The starting design is a helical minibinder of 63 residues with no settled position on its target, a bacterial toxin of the RelE/ParE family from a type II toxin-antitoxin system. All structures and binding changes described here are computed, not measured.

Target sequence: MTFRVLFTKKAREMLRSISDRRIRAQIIQRVEKLAEEPEKQGKPLGSELAGYRSIRAVGQRYRIIYRVDRDEVQVLIIAVGIRRDRHRRDVYRLAQRLIQMGLLPPQNGGGQL

Starting binder sequence: MEYFEKKAKFMSLSELKDYVELTDSAKDDPNFSEEERERARELYKLFRRYYRRKRRREERRRQ

In silico complex, binder last:
Amino acid sequence: MTFRVLFTKKAREMLRSISDRRIRAQIIQRVEKLAEEPEKQGKPLGSELAGYRSIRAVGQRYRIIYRVDRDEVQVLIIAVGIRRDRHRRDVYRLAQRLIQMGLLPPQNGGGQL
Amino acid sequence: MEYFEKKAKFMSLSELKDYVELTDSAKDDPNFSEEERERARELYKLFRRYYRRKRRREERRRQ
Repeated sequence: MTFRVLFTKKAREMLRSISDRRIRAQIIQRVEKLAEEPEKQGKPLGSELAGYRSIRAVGQRYRIIYRVDRDEVQVLIIAVGIRRDRHRRDVYRLAQRLIQMGLLPPQNGGGQL
Repeated sequence: MEYFEKKAKFMSLSELKDYVELTDSAKDDPNFSEEERERARELYKLFRRYYRRKRRREERRRQ
């Protein structure tokens, strides 16, 4: 089963903001691998990010936060960036804000995992 | 909506700007459902309103 990989508009902007073309290419190559077996890759996230997963890219410096929708056979990339502890622009904090606003619901119907 | 209205009152200008940018991006993103885009439009208006109020208030204090 091959999943369609999509970027949110914000995630695409975050990727484009990375000035180094080689880094961007490595991130894209890593993201493309999520088309196959995306739920067997990366780590599931907990707490306020429950229902999302992350993978590492570019020698563990970059994080890619994504969600798998099995019903639509899609992977949605919601954030791309470097882990920046205690920083407002941290990649995990961006995803957390979107989820808290209900702009990226965890799944259809709410209660089924 | 009421939850974020309370939070917006206590946000800094930089926090409000962050939320304005996020909701502005989401309201026009085809990867969101129509329901999600509508919610983003409502939140965009909320955060922009508080951002403008706070910015004007701080400009007056500089006079």

The first substitution, S14D in the binder's second helix, gives a tighter predicted grip on the target. The binder now takes up a defined pose, in which D14 lies against target R88 and forms a salt bridge with it. This charge pair, which serine cannot supply, probably helps fix the binder in place. S14D is carried forward.

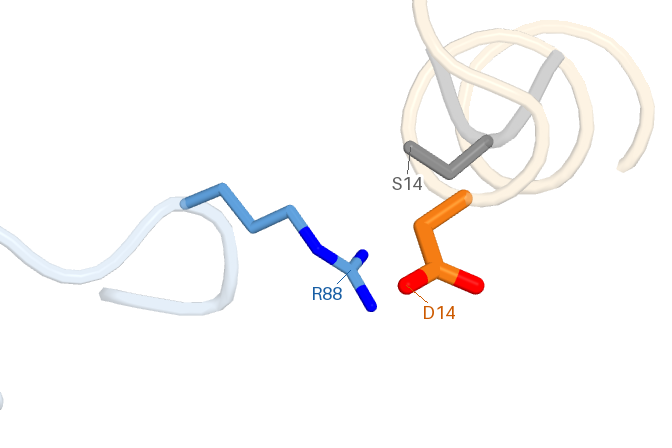
S14D beside target R88, with the old side chain in gray, the new one in orange and the target in blue. Dashes in these pictures mark polar contacts in a single prediction; only those that persist from model to model count as bonds in the text.

With D24N, predicted affinity is similar to that of the best design so far. Neither aspartate nor asparagine makes a lasting target contact from this position in the second helix, so the charge seems dispensable. D24 stays.

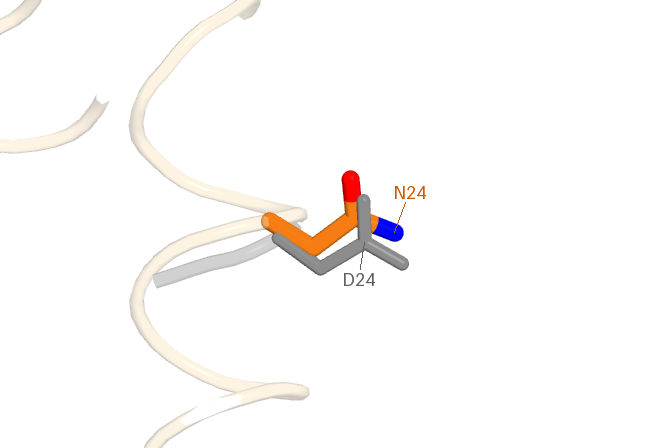
D24N, with no target residue near enough to be drawn.

For A40T, in the third helix, the computed outcome is a large loss of binding. A40 rests against target L103, whereas the threonine variant has no reliable pose. A polar side chain that branches next to the backbone may fit poorly against the leucine.

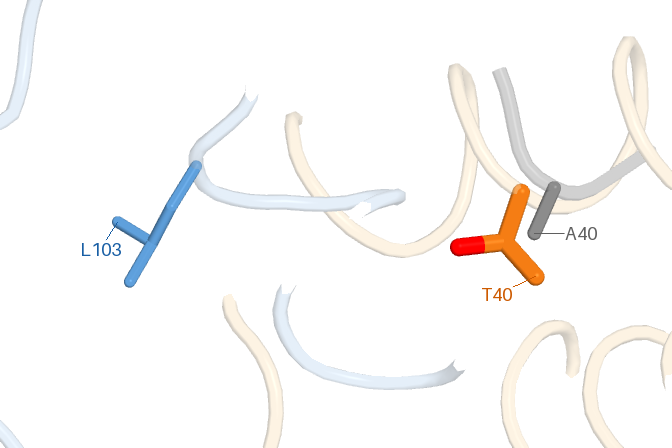
A40T and target L103.

Comparing D29I with the best design so far, the predicted advantage lies heavily with the earlier design. From the loop after the second helix, D29 touches target T8 and K9 and hydrogen-bonds to the K9 backbone. An isoleucine side chain cannot make that bond, a likely reason why the pose becomes uncertain.

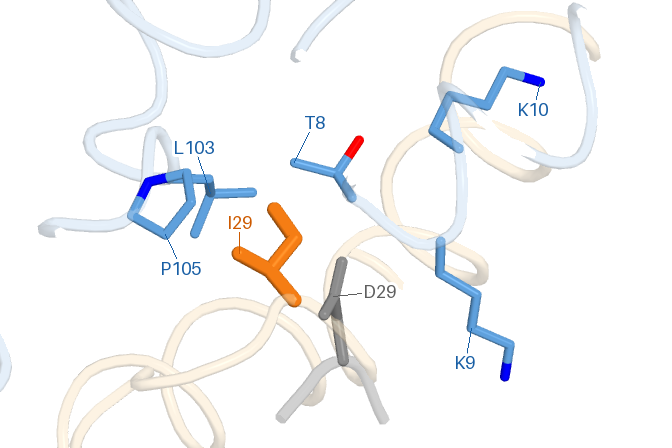
D29I laid onto the earlier pose, near target T8, K9 and K10.

In the Y19R design, modelled recognition of the target is poorer. Y19, in the second helix, lies against target R97 and M101. Arginine removes the aromatic surface and brings a positive charge toward R97, and either effect could explain why no clear pose emerges.

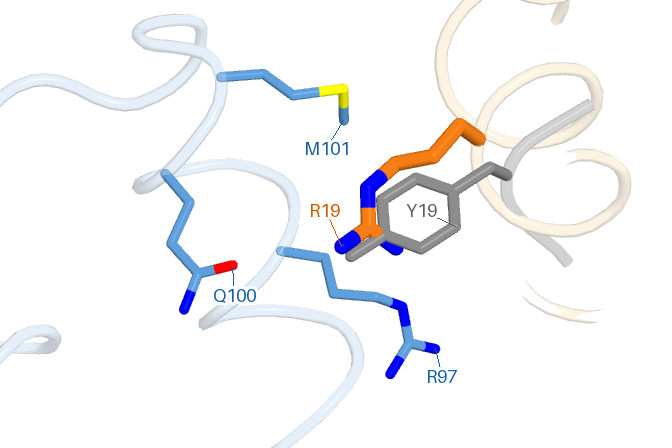
Y19R with target R97, Q100 and M101.

Together, F4Y and A40I make the predicted grip far looser. F4, in the first helix, contacts target Q100 and M101, while A40 meets target L103. With both enlarged, the binder cannot be placed reliably, and this design alone cannot apportion the loss.

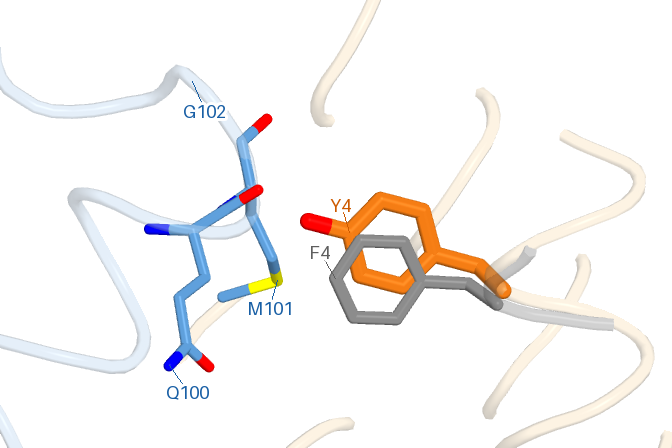
F4Y laid onto the earlier pose, beside target Q100, M101 and G102.

Pairing F4Y with F47V gives lower predicted affinity than the best design so far. Y4 touches target Q100 and hydrogen-bonds to its backbone but leaves M101, and V47 gives up the faint contact that F47 makes with the same methionine. The interface also shifts elsewhere: binder E36 gains a salt bridge to target R67, while D14 loses its bridge to target R88 and S25 its hydrogen bond to the backbone of target K10. Uncovering M101 may contribute, though the two substitutions cannot be separated.

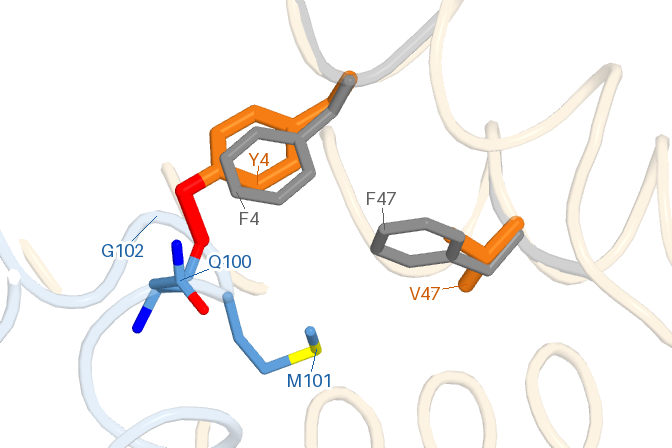
F4Y and F47V near target Q100, M101 and G102, with the old binder laid onto the new pose.

When L22R and D29E are combined, the best design so far keeps a wide advantage in computed binding. L22 sits among target L94, L98, M101, K10 and R97, a hydrophobic patch edged with positive charge that should suit arginine badly. The longer glutamate may also miss the backbone hydrogen bond made by D29. Either could account for the lack of a defined pose.

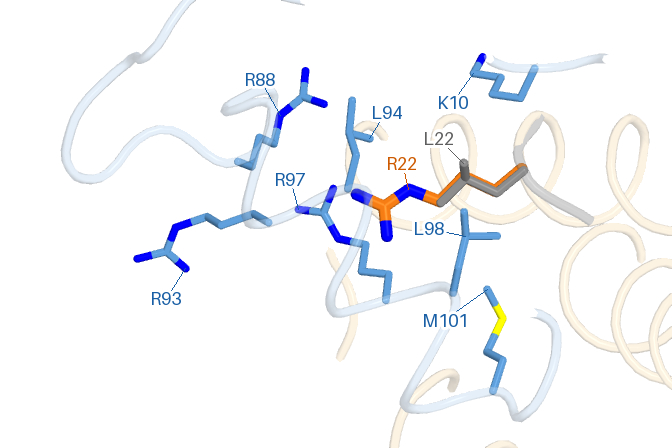
L22R laid onto the earlier pose, among target K10, L94, R97, L98 and M101.

With Y19L, predicted recognition is much poorer. The tyrosine's contacts with target R97 and M101 give way to an unresolved pose. Since neither leucine nor arginine can stand in, the site appears to favor something particular to tyrosine, perhaps its broad, flat ring.

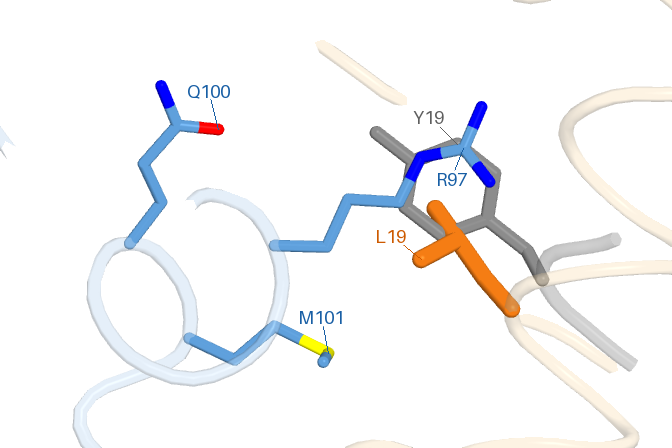
Y19L with target R97, Q100 and M101.

A40I on its own leaves the modelled grip far looser. Alanine's fit against target L103 is lost along with any dependable pose, so this substitution would suffice to explain the earlier result with F4Y. Isoleucine is nonpolar yet fares like threonine, which points to their shared branched shape more than to polarity.

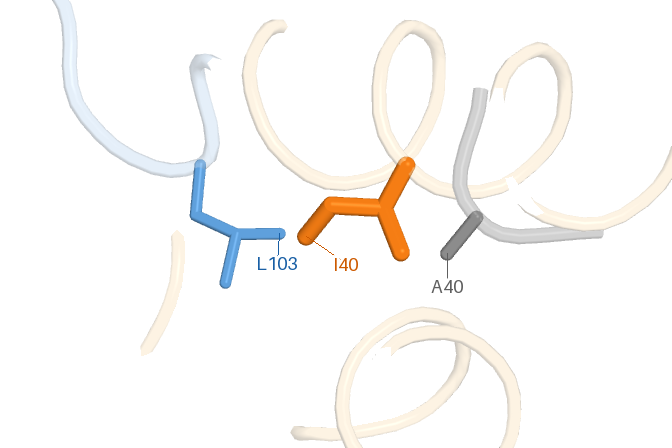
A40I and target L103.

The predicted binding outcome for D18E is a loss. D18, one helical turn from D14, forms salt bridges with both R88 and R89 of the target. Glutamate keeps the charge but yields no settled pose, suggesting that one extra methylene spoils the geometry of the pairing.

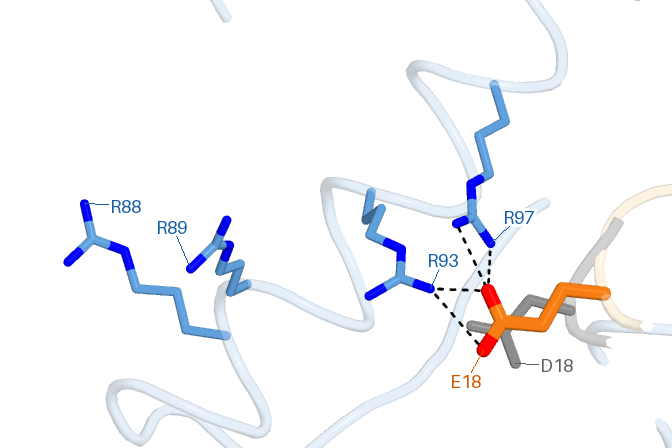
D18E near target R88, R89, R93 and R97.

Between R39F and the best design so far, computed binding strongly favors the latter. R39, in the third helix, lies against target L103, while the phenylalanine variant finds no clear position. Arginine's flexible chain may cover the leucine in a way that a rigid ring cannot, though the contacts leave the cause open.

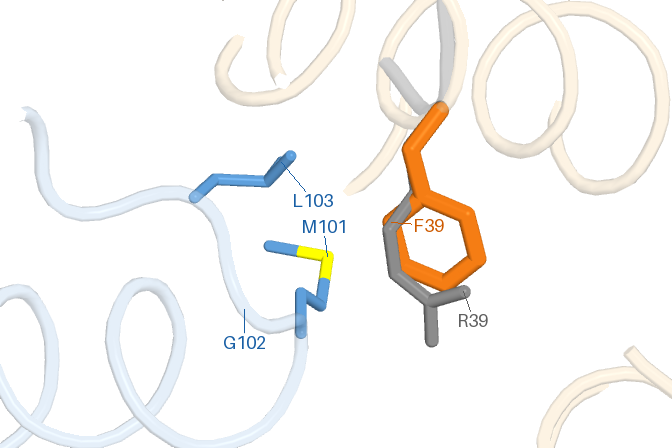
R39F laid onto the earlier pose, beside target M101, G102 and L103.

In the design carrying D18W and T23M, recognition is predicted to be far poorer. Tryptophan removes the charge that pairs with target R88 and R89, and methionine adds length where T23 already touches target M101. No reliable pose remains. The missing salt bridges are a plausible cause, but T23M may share in the loss.

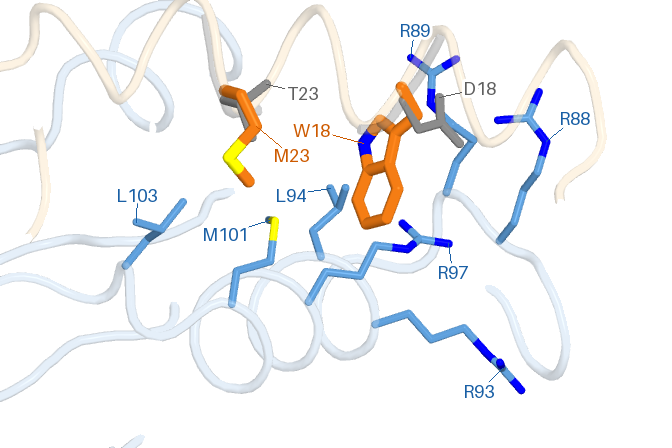
D18W and T23M laid onto the earlier pose, near target R88, R89 and M101.

With D28N and A40P, the predicted grip is about as tight as before. N28 rests on target K9, which D28 only grazes, and P40 keeps the contact with target L103. Binder A26 gains a contact with that leucine as R39 loses one. Proline's compact ring seems to fit where threonine and isoleucine do not, although D28N could be offsetting a cost. Neither substitution is kept.

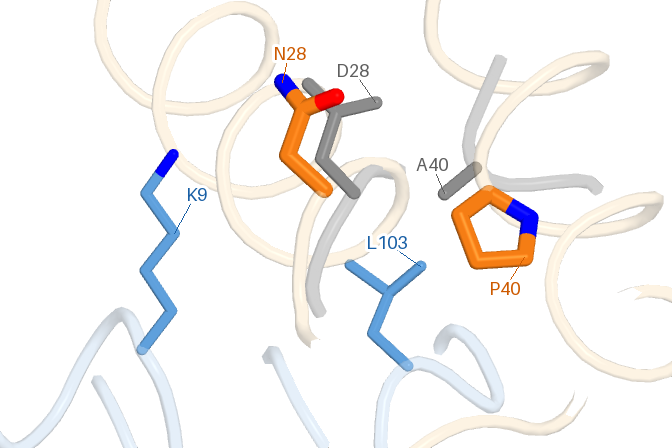
D28N and A40P with target K9 and L103.

L22W has much lower predicted affinity than the best design so far. Leucine nestles against target L94, L98 and M101, between K10 and R97, whereas tryptophan leaves the pose undefined. Both are hydrophobic, so size and shape are the likely difficulty.

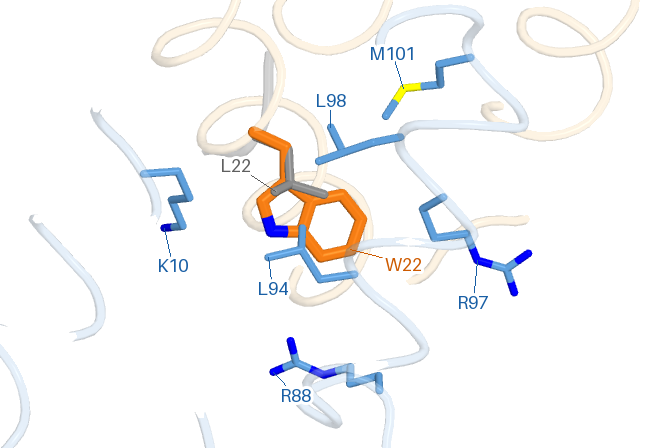
L22W among target K10, L94, R97, L98 and M101.

For F4W, the computed outcome is a gain in binding. W4 keeps the contacts of F4 with target Q100 and M101, and binder R39 and F47 now also press against M101. The larger ring may help the binder close around this methionine. F4W joins S14D in the best design so far.

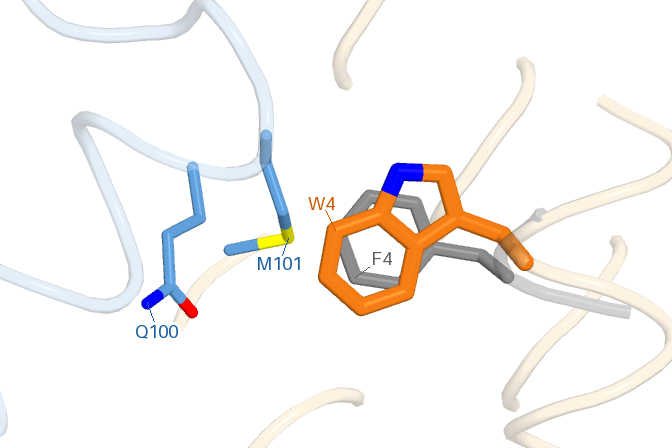
F4W with target Q100 and M101.

Adding K17Y and E36A gives the new design a large predicted advantage. K17 has no lasting target contact, and Y17 only brushes target R89, while A36 touches target L103 just as E36 does. These contacts do little to explain the gain. Removing a positive charge near the target's arginines may help, as may removing a carboxylate beside its leucine, but neither substitution is tested alone. Both are kept.

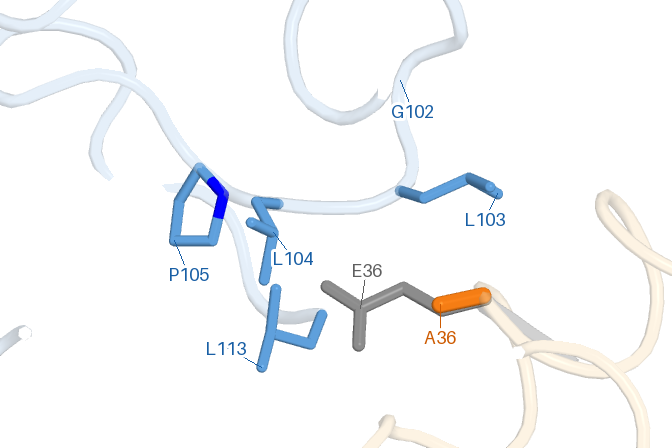
E36A near target G102, L103, L104 and P105.

The best design overall carries F4W, S14D, K17Y and E36A. It has a well-defined modelled interface and is predicted to bind far better than the starting design.

Final binder sequence: MEYWEKKAKFMSLDELYDYVELTDSAKDDPNFSEEARERARELYKLFRRYYRRKRRREERRRQ

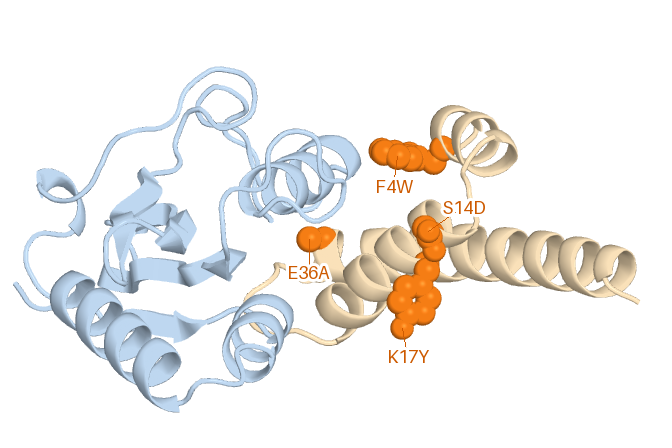
The final complex, with the target in pale blue, the binder in pale orange and the side chains that differ from the start as orange spheres.

Against this target, the predictions favor a close hydrophobic fit flanked by polar anchors. In the binder's second helix, D14 pairs with target R88 and D18 with both R88 and R89, while L22 fills the patch around target L94 and L98. Target M101 is surrounded by the binder's aromatic W4 and Y19, together with L22, T23, R39 and L43. Target L103 is met by binder F32, the flexible R39 and compact residues at 36 and 40. Binder S25, D29 and N31 complete the interface with hydrogen bonds to the target backbone at K10, K9 and F7, respectively. Y17 and A36 are favored as a pair.

The predictions argue against threonine or isoleucine at binder position 40, tryptophan at 22, phenylalanine at 39, and replacing Y19 or D29. Even lengthening D18 to glutamate carries a predicted cost, so a side chain here appears to need a matching reach and shape as well as a matching charge or hydrophobicity.